Biochemist: The target is an Rx N-terminal domain-containing protein from Solanum.

Target sequence: MASNSGHSDGRMREICLELEDVRHHLRGLELQMRDARSAYNLRDFGILLHRRATYLEREAELEKELKTKFNFFYRRFL

Starting nanobody binder: EVQLVESGGGVVQPGGSLRLSCVASRIPLMYHAMAWYRQTPGNQRDWLATIFSRGRTAYADSVKGRFTVSRDNAKNTVYLQMNSLRPEDTALYYCRDKLYDYWGQGTLVTVSS

A model of the two together, with the target as the first chain:
Amino acid sequence: MASNSGHSDGRMREICLELEDVRHHLRGLELQMRDARSAYNLRDFGILLHRRATYLEREAELEKELKTKFNFFYRRFL
Amino acid sequence: EVQLVESGGGVVQPGGSLRLSCVASRIPLMYHAMAWYRQTPGNQRDWLATIFSRGRTAYADSVKGRFTVSRDNAKNTVYLQMNSLRPEDTALYYCRDKLYDYWGQGTLVTVSS
Repeated sequence: MASNSGHSDGRMREICLELEDVRHHLRGLELQMRDARSAYNLRDFGILLHRRATYLEREAELEKELKTKFNFFYRRFL
Repeated sequence: EVQLVESGGGVVQPGGSLRLSCVASRIPLMYHAMAWYRQTPGNQRDWLATIFSRGRTAYADSVKGRFTVSRDNAKNTVYLQMNSLRPEDTALYYCRDKLYDYWGQGTLVTVSS
């Protein structure tokens, strides 16, 4: 019959692992931004802030794809 | 500027093996998720495998058990070991940096008797 997560197990695993990876880097950026702010290094702070925005956009894309794939499976079962 | 260069493609018999390489310049691959894709004419690029910065891996169902992605951080290189090759594996193979969305030019694999 159908399975809850078997349709795209490999892709689902990739999304989850990429999300973990992105969040790991976001935590690292937080520390770097605190260091730059404390040193009044406005140039580095600005660069890090922009990089953070890139990671946040990627996080949002991955979360959306994960929700979309889950909702598709639910509709197929209902 | 950043470049990803694939190599190792060629002609191989069904059941054979190939190892593809992807060498990166101007970015340290050790911090990036790297992926392999393939494409046949008239079709979208198909995801095959991803290796993450801390060594975890994920595979498309179609290649799991036959293909293995790995990396050598000292050489700034990602590999795709392809075993038990079939004619349907014939394609142009690309590597991709998942964070910045960089792609190589591809390396051609032909599986044919």

Every structure and outcome here is a computed prediction, not a laboratory measurement.

What happens with the binder edit Thr50→Glu?

Structural biologist: It comes out far behind in the prediction. Thr50, in CDR2, rests against the target's Glu14 and hydrogen-bonds to it. With glutamate there, no reliable binding arrangement emerges, plausibly because two negative charges would meet.

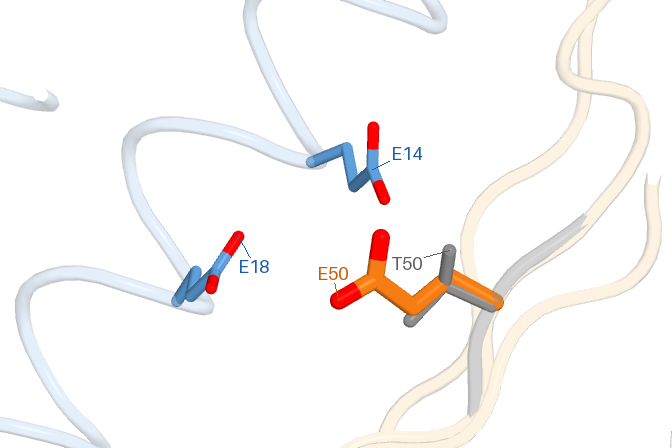
Thr50→Glu overlaid on the earlier pose, with the old side chain gray, the new one orange, and target residues Glu14 and Glu18 blue. Dashes in these pictures mark polar contacts in a single prediction; the text goes by what most predictions agree on, which may be fewer bonds.

Biochemist: What about Ser53→Val + Thr57→Lys + Arg96→Gln?

Structural biologist: That candidate is much less likely to bind, by the model. Originally, Ser53 hydrogen-bonds to target Asp21, Thr57's backbone bonds to target Arg13, and Arg96 lies near the like-charged target Arg58. The edited binder cannot be placed confidently. Losing the serine hydroxyl may matter, but the edits aren't separated.

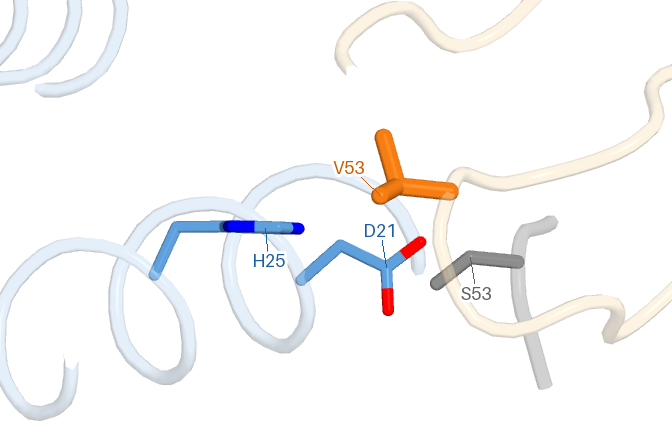
Ser53→Val beside target Asp21 and His25.

Biochemist: And Ala58→Ser + Tyr59→Trp + Tyr100→Glu?

Structural biologist: Together they are predicted to be very harmful. Ala58 sits against target Arg13 and Glu14, while the two tyrosines only graze target Gly10 and Arg51, respectively. The new complex is too uncertain to show which edit is responsible.

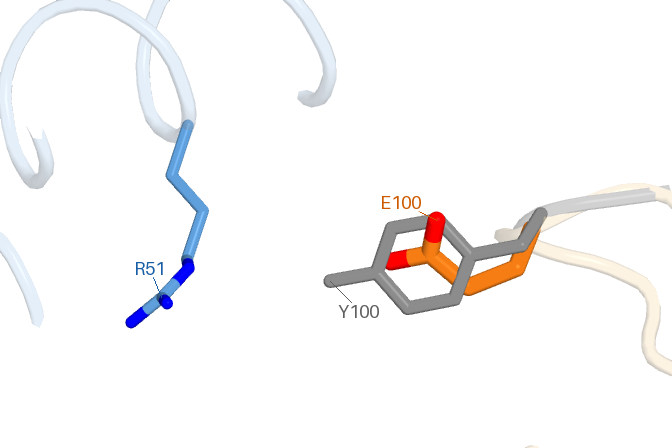
Tyr100→Glu overlaid on the earlier pose, near target Arg51.

Biochemist: How does Met30→Ser fare?

Structural biologist: It is predicted to be harmless, with no real gain. Neither side chain at this CDR1 position touches the target consistently. A contact appears between binder Asp61 and target Gly6, but the edit isn't kept.

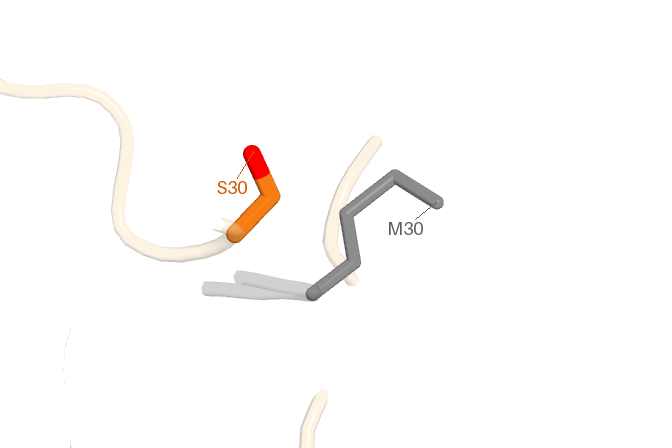
Met30→Ser, with no target residue close enough to draw.

Biochemist: What does Arg56→Lys do?

Structural biologist: The prediction is about level, so arginine stays. Both side chains lie against target Leu17 and form a salt bridge with target Glu20, suggesting that either long, positive residue serves. Lysine avoids the nearby like charge of target Arg13, without apparent benefit.

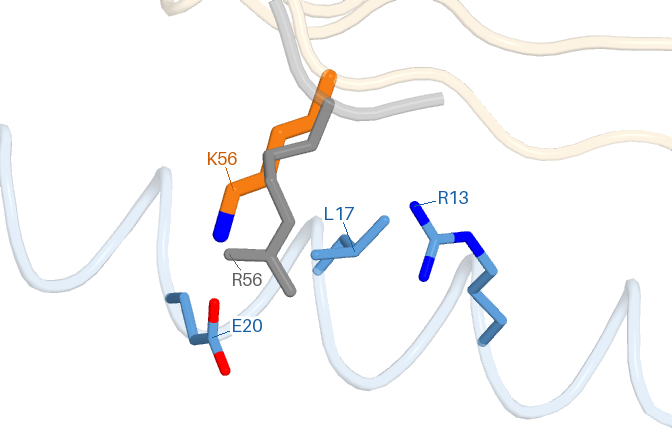
Arg56→Lys with target Arg13, Leu17 and Glu20.

Biochemist: And Lys98→Gln, in CDR3?

Structural biologist: By the model, it is less likely to bind. Lys98 forms salt bridges with target Glu14 and Glu18, although target Arg11 and Arg58 are close. Neutral glutamine leaves the binder without a dependable placement, so those bridges probably outweigh the repulsion.

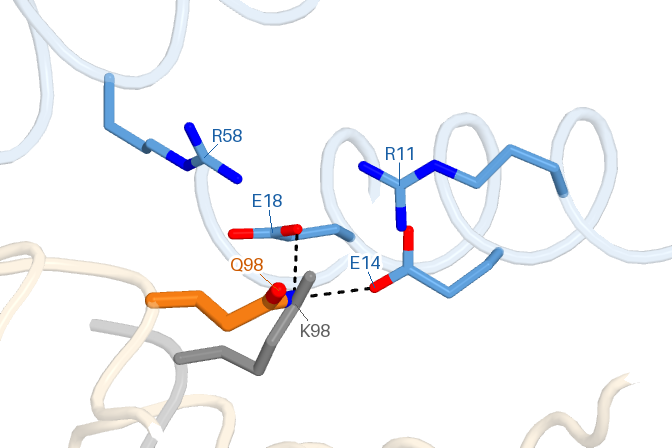
Lys98→Gln among target Arg11, Glu14, Glu18 and Arg58.

Biochemist: What about Tyr31→Asp, in CDR1?

Structural biologist: It comes out ahead in the prediction and becomes the best design so far. Either residue hydrogen-bonds to target His25 through its backbone, and binder Lys98 loses its packing against target Glu18 while keeping the salt bridge. These contacts don't explain the gain.

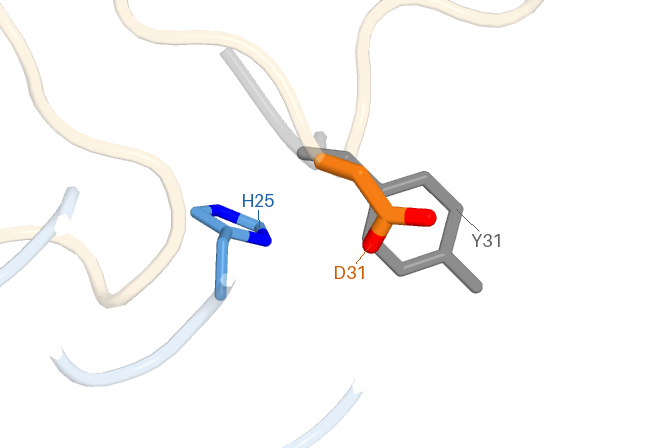
Tyr31→Asp beside target His25.

Biochemist: With Asp31 carried forward, what does Ala58→Val do?

Structural biologist: The edit is predicted to be harmful. Valine keeps alanine's contacts with target Arg13 and Glu14 and also reaches target Leu17. Binder Lys98 gains contacts with target Glu18 and Arg58, but binder Thr57 loses its backbone hydrogen bond to target Arg13. The extra bulk may fit awkwardly among its present neighbours.

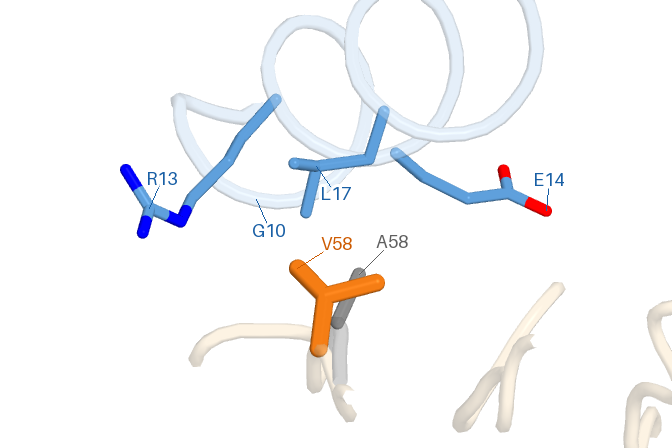
Ala58→Val with target Gly10, Arg13, Glu14 and Leu17.

Biochemist: How about Ser53→Asn + Arg54→Met + Ala58→Ser?

Structural biologist: This falls far behind in the prediction. In the best design so far, Ser53 hydrogen-bonds to target Asp21 and His25, Arg54 leans on target His24, and Ala58 meets target Arg13 and Glu14. With all three CDR2 positions changed, no convincing complex forms, and the blame can't be divided.

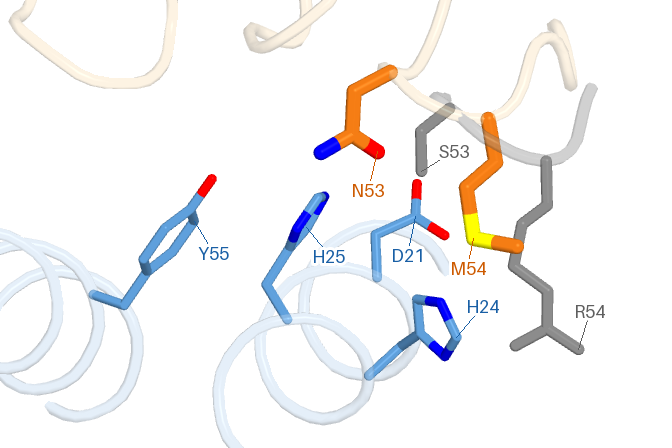
Ser53→Asn + Arg54→Met with target Asp21, His24, His25 and Tyr55.

Biochemist: And Arg56→Glu + Thr57→Arg + Leu99→Arg?

Structural biologist: The model makes this candidate less likely to bind. Glu56 still touches target Leu17, but faces target Glu20 with a like charge instead of a salt bridge. Arg57 keeps the backbone bond to target Arg13. Arg99 retains leucine's contact with target Tyr55 and adds a hydrogen bond, yet approaches target Arg51. Either repulsion could contribute.

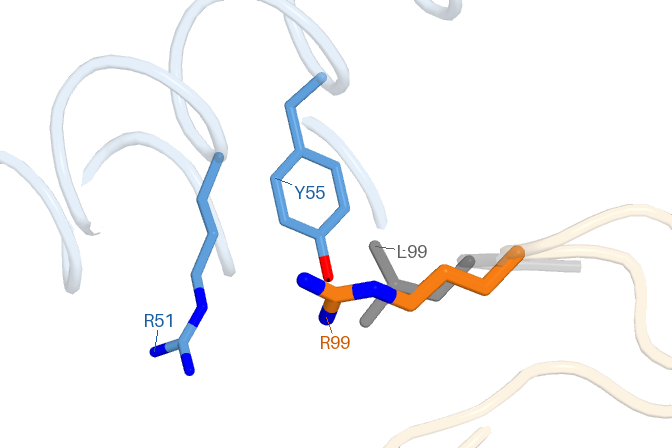
Leu99→Arg beside target Arg51 and Tyr55.

Biochemist: What comes of Ala33→His + Arg56→Glu + Ala58→Asp?

Structural biologist: The combination is predicted to be strongly harmful, and its placement is unresolved. Ala33 only brushes target Asp21, and histidine needs more room. Glu56 would forfeit the bridge to target Glu20, while Asp58 would put an acid where alanine meets target Glu14. Charge repulsion is a reasonable suspect.

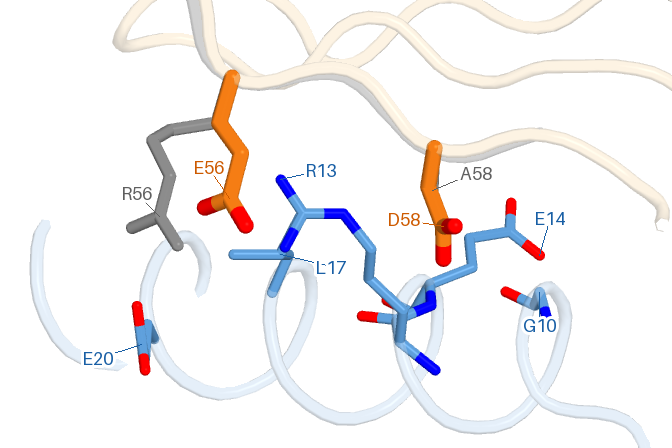
Ala58→Asp + Arg56→Glu overlaid on the earlier pose, with target Arg13, Glu14, Leu17 and Glu20.

Biochemist: What about Ala33→Val + Arg54→Tyr + Tyr100→Leu?

Structural biologist: It comes out behind in the prediction. Val33 still hardly reaches target Asp21, Tyr54 gives up arginine's contact with target His24, and Leu100 loses a glancing touch on target Arg51. Binder Phe52 and Ser53 also lose contacts with target Asp21, as does binder Asp31 with target His25, suggesting that this whole patch loosens.

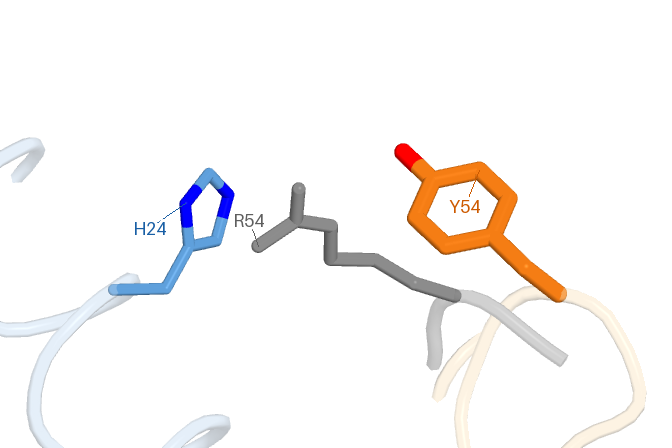
Arg54→Tyr near target His24.

Biochemist: And Arg54→Thr + Lys98→Asn + Leu99→Trp?

Structural biologist: Binding is far less likely, by the model, which finds no trustworthy arrangement. The edits replace residues resting on target His24 and Tyr55 and remove the lysine bridging target Glu14 and Glu18. That lost charge echoes Lys98→Gln, though the other edits may contribute.

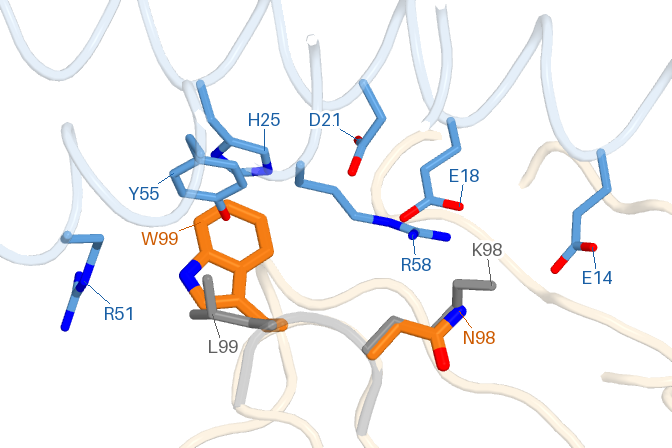
Leu99→Trp + Lys98→Asn overlaid on the earlier pose, with target residues including Glu14, Glu18, Tyr55 and Arg58.

Biochemist: What does Phe52→Ser do?

Structural biologist: It roughly ties in the prediction and isn't kept. Phenylalanine covers target Glu14, Leu17, Glu18 and Asp21, whereas serine touches only that leucine and aspartate. New backbone hydrogen bonds, from binder Asp31 to target Tyr55 and binder Ser53 to target Asp21, may compensate for the missing ring.

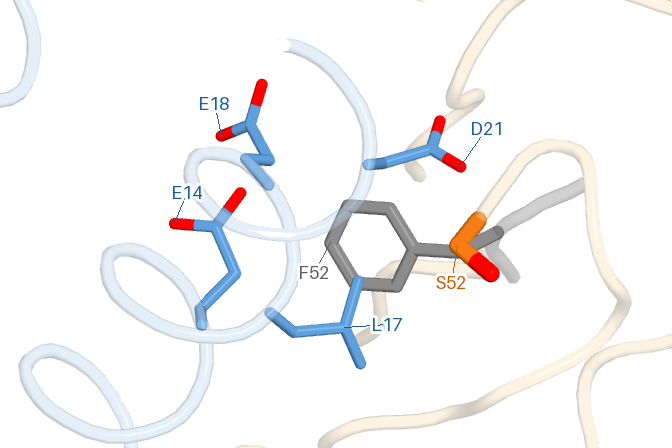
Phe52→Ser with target Glu14, Leu17, Glu18 and Asp21.

Biochemist: How does Ala33→Thr + Phe52→Ser + Ala58→Val fare?

Structural biologist: This set is predicted to be helpful, giving a new best design so far. Unlike alanine, Thr33 presses against target Glu18 and hydrogen-bonds to target Asp21. Ser52 and Val58 both touch target Leu17, the two backbone bonds seen with Ser52 return, and binder Arg54 gains a salt bridge to target Glu20.

Alone, Val58 is predicted harmful and Ser52 neutral, and binder Thr57 again loses its backbone bond. Thr33 may supply the gain, or shrinking residue 52 may accommodate valine; neither explanation is isolated.

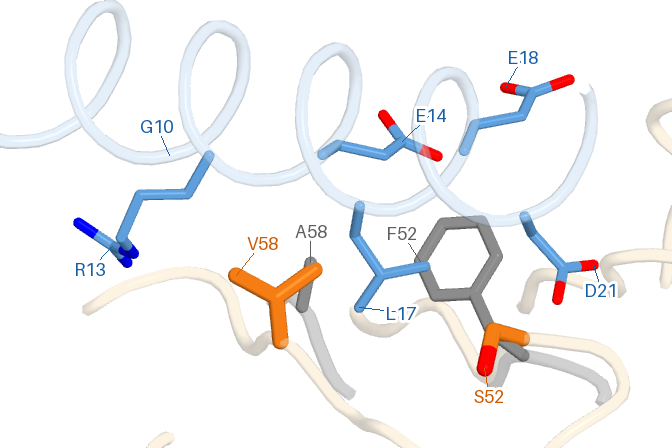
Ala58→Val + Phe52→Ser with target Arg13, Glu14, Leu17, Glu18 and Asp21.

Biochemist: Keeping those three, what about Ser53→Asn?

Structural biologist: The prediction puts it far behind. Serine hydrogen-bonds to target Asp21 and His25, with a further backbone bond to that aspartate. Asparagine packs against the aspartate but keeps only the side-chain bond to it. Backbone bonds from binder Asp31 to target Tyr55 and binder Tyr59 to target Arg13 also vanish. The site seems too tight for a larger residue.

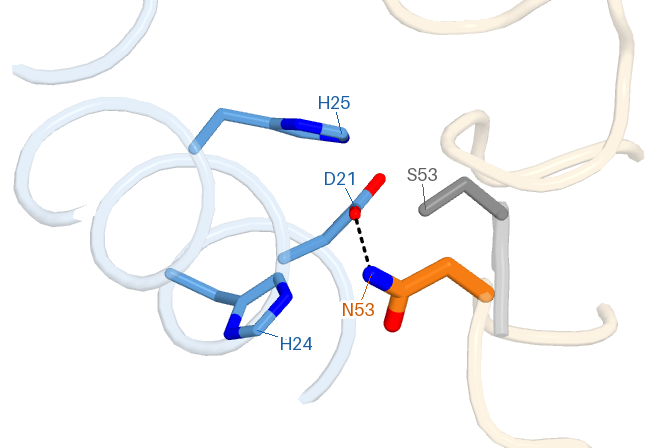
Ser53→Asn beside target Asp21, His24 and His25.

Biochemist: And Leu29→Ile + Met30→Lys + Leu99→Ile?

Structural biologist: This candidate is more likely to bind, by the model, and all three edits stay. Binder positions 29 and 30 make no lasting target contact before or after. Leu99 touches target Thr54, Tyr55 and Arg58, while Ile99 keeps only the tyrosine. The contacts leave the improvement unexplained.

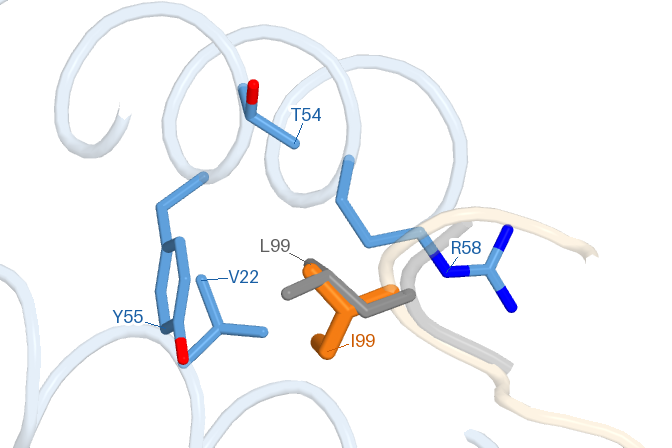
Leu99→Ile with target Val22, Thr54, Tyr55 and Arg58.

Biochemist: Which design is best overall?

Structural biologist: That last candidate, which comes out far ahead of the start in the prediction, with a confidently modelled interface. It carries Leu29→Ile + Met30→Lys + Tyr31→Asp + Ala33→Thr + Phe52→Ser + Ala58→Val + Leu99→Ile.

Final sequence: EVQLVESGGGVVQPGGSLRLSCVASRIPIKDHTMAWYRQTPGNQRDWLATISSRGRTVYADSVKGRFTVSRDNAKNTVYLQMNSLRPEDTALYYCRDKIYDYWGQGTLVTVSS

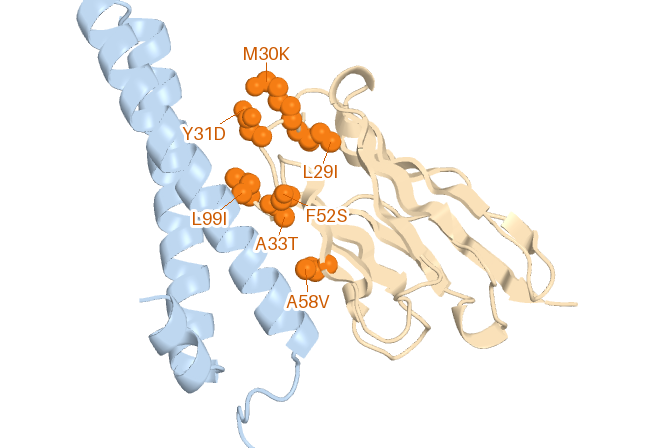
The whole final complex, with the target pale blue, the binder pale orange and side chains that differ from the start as orange spheres.

Biochemist: So what does this target want from a binder?

Structural biologist: The predictions favor small hydrogen-bonding residues and positive charges facing the target's acidic helical stretch of Glu14, Glu18, Glu20 and Asp21. On the binder, that means hydroxyls at Thr50 and Ser53, lysine at 98, and arginine or lysine at 56, supported by Arg54 and framework Trp47. Thr33, Ser52 and Val58 are favored as a set. So are Ile29, Lys30 and Ile99, the last offering a hydrophobic surface to target Tyr55. Aspartate is preferred to tyrosine at binder position 31, although its hydrogen bonds use the backbone.

The predictions argue against enlarging binder Ser53, neutralizing Lys98, placing an acid at 50, or introducing Val58 alone. Acids at binder positions 56 and 58 also look unfavorable, though that evidence comes only from combined edits.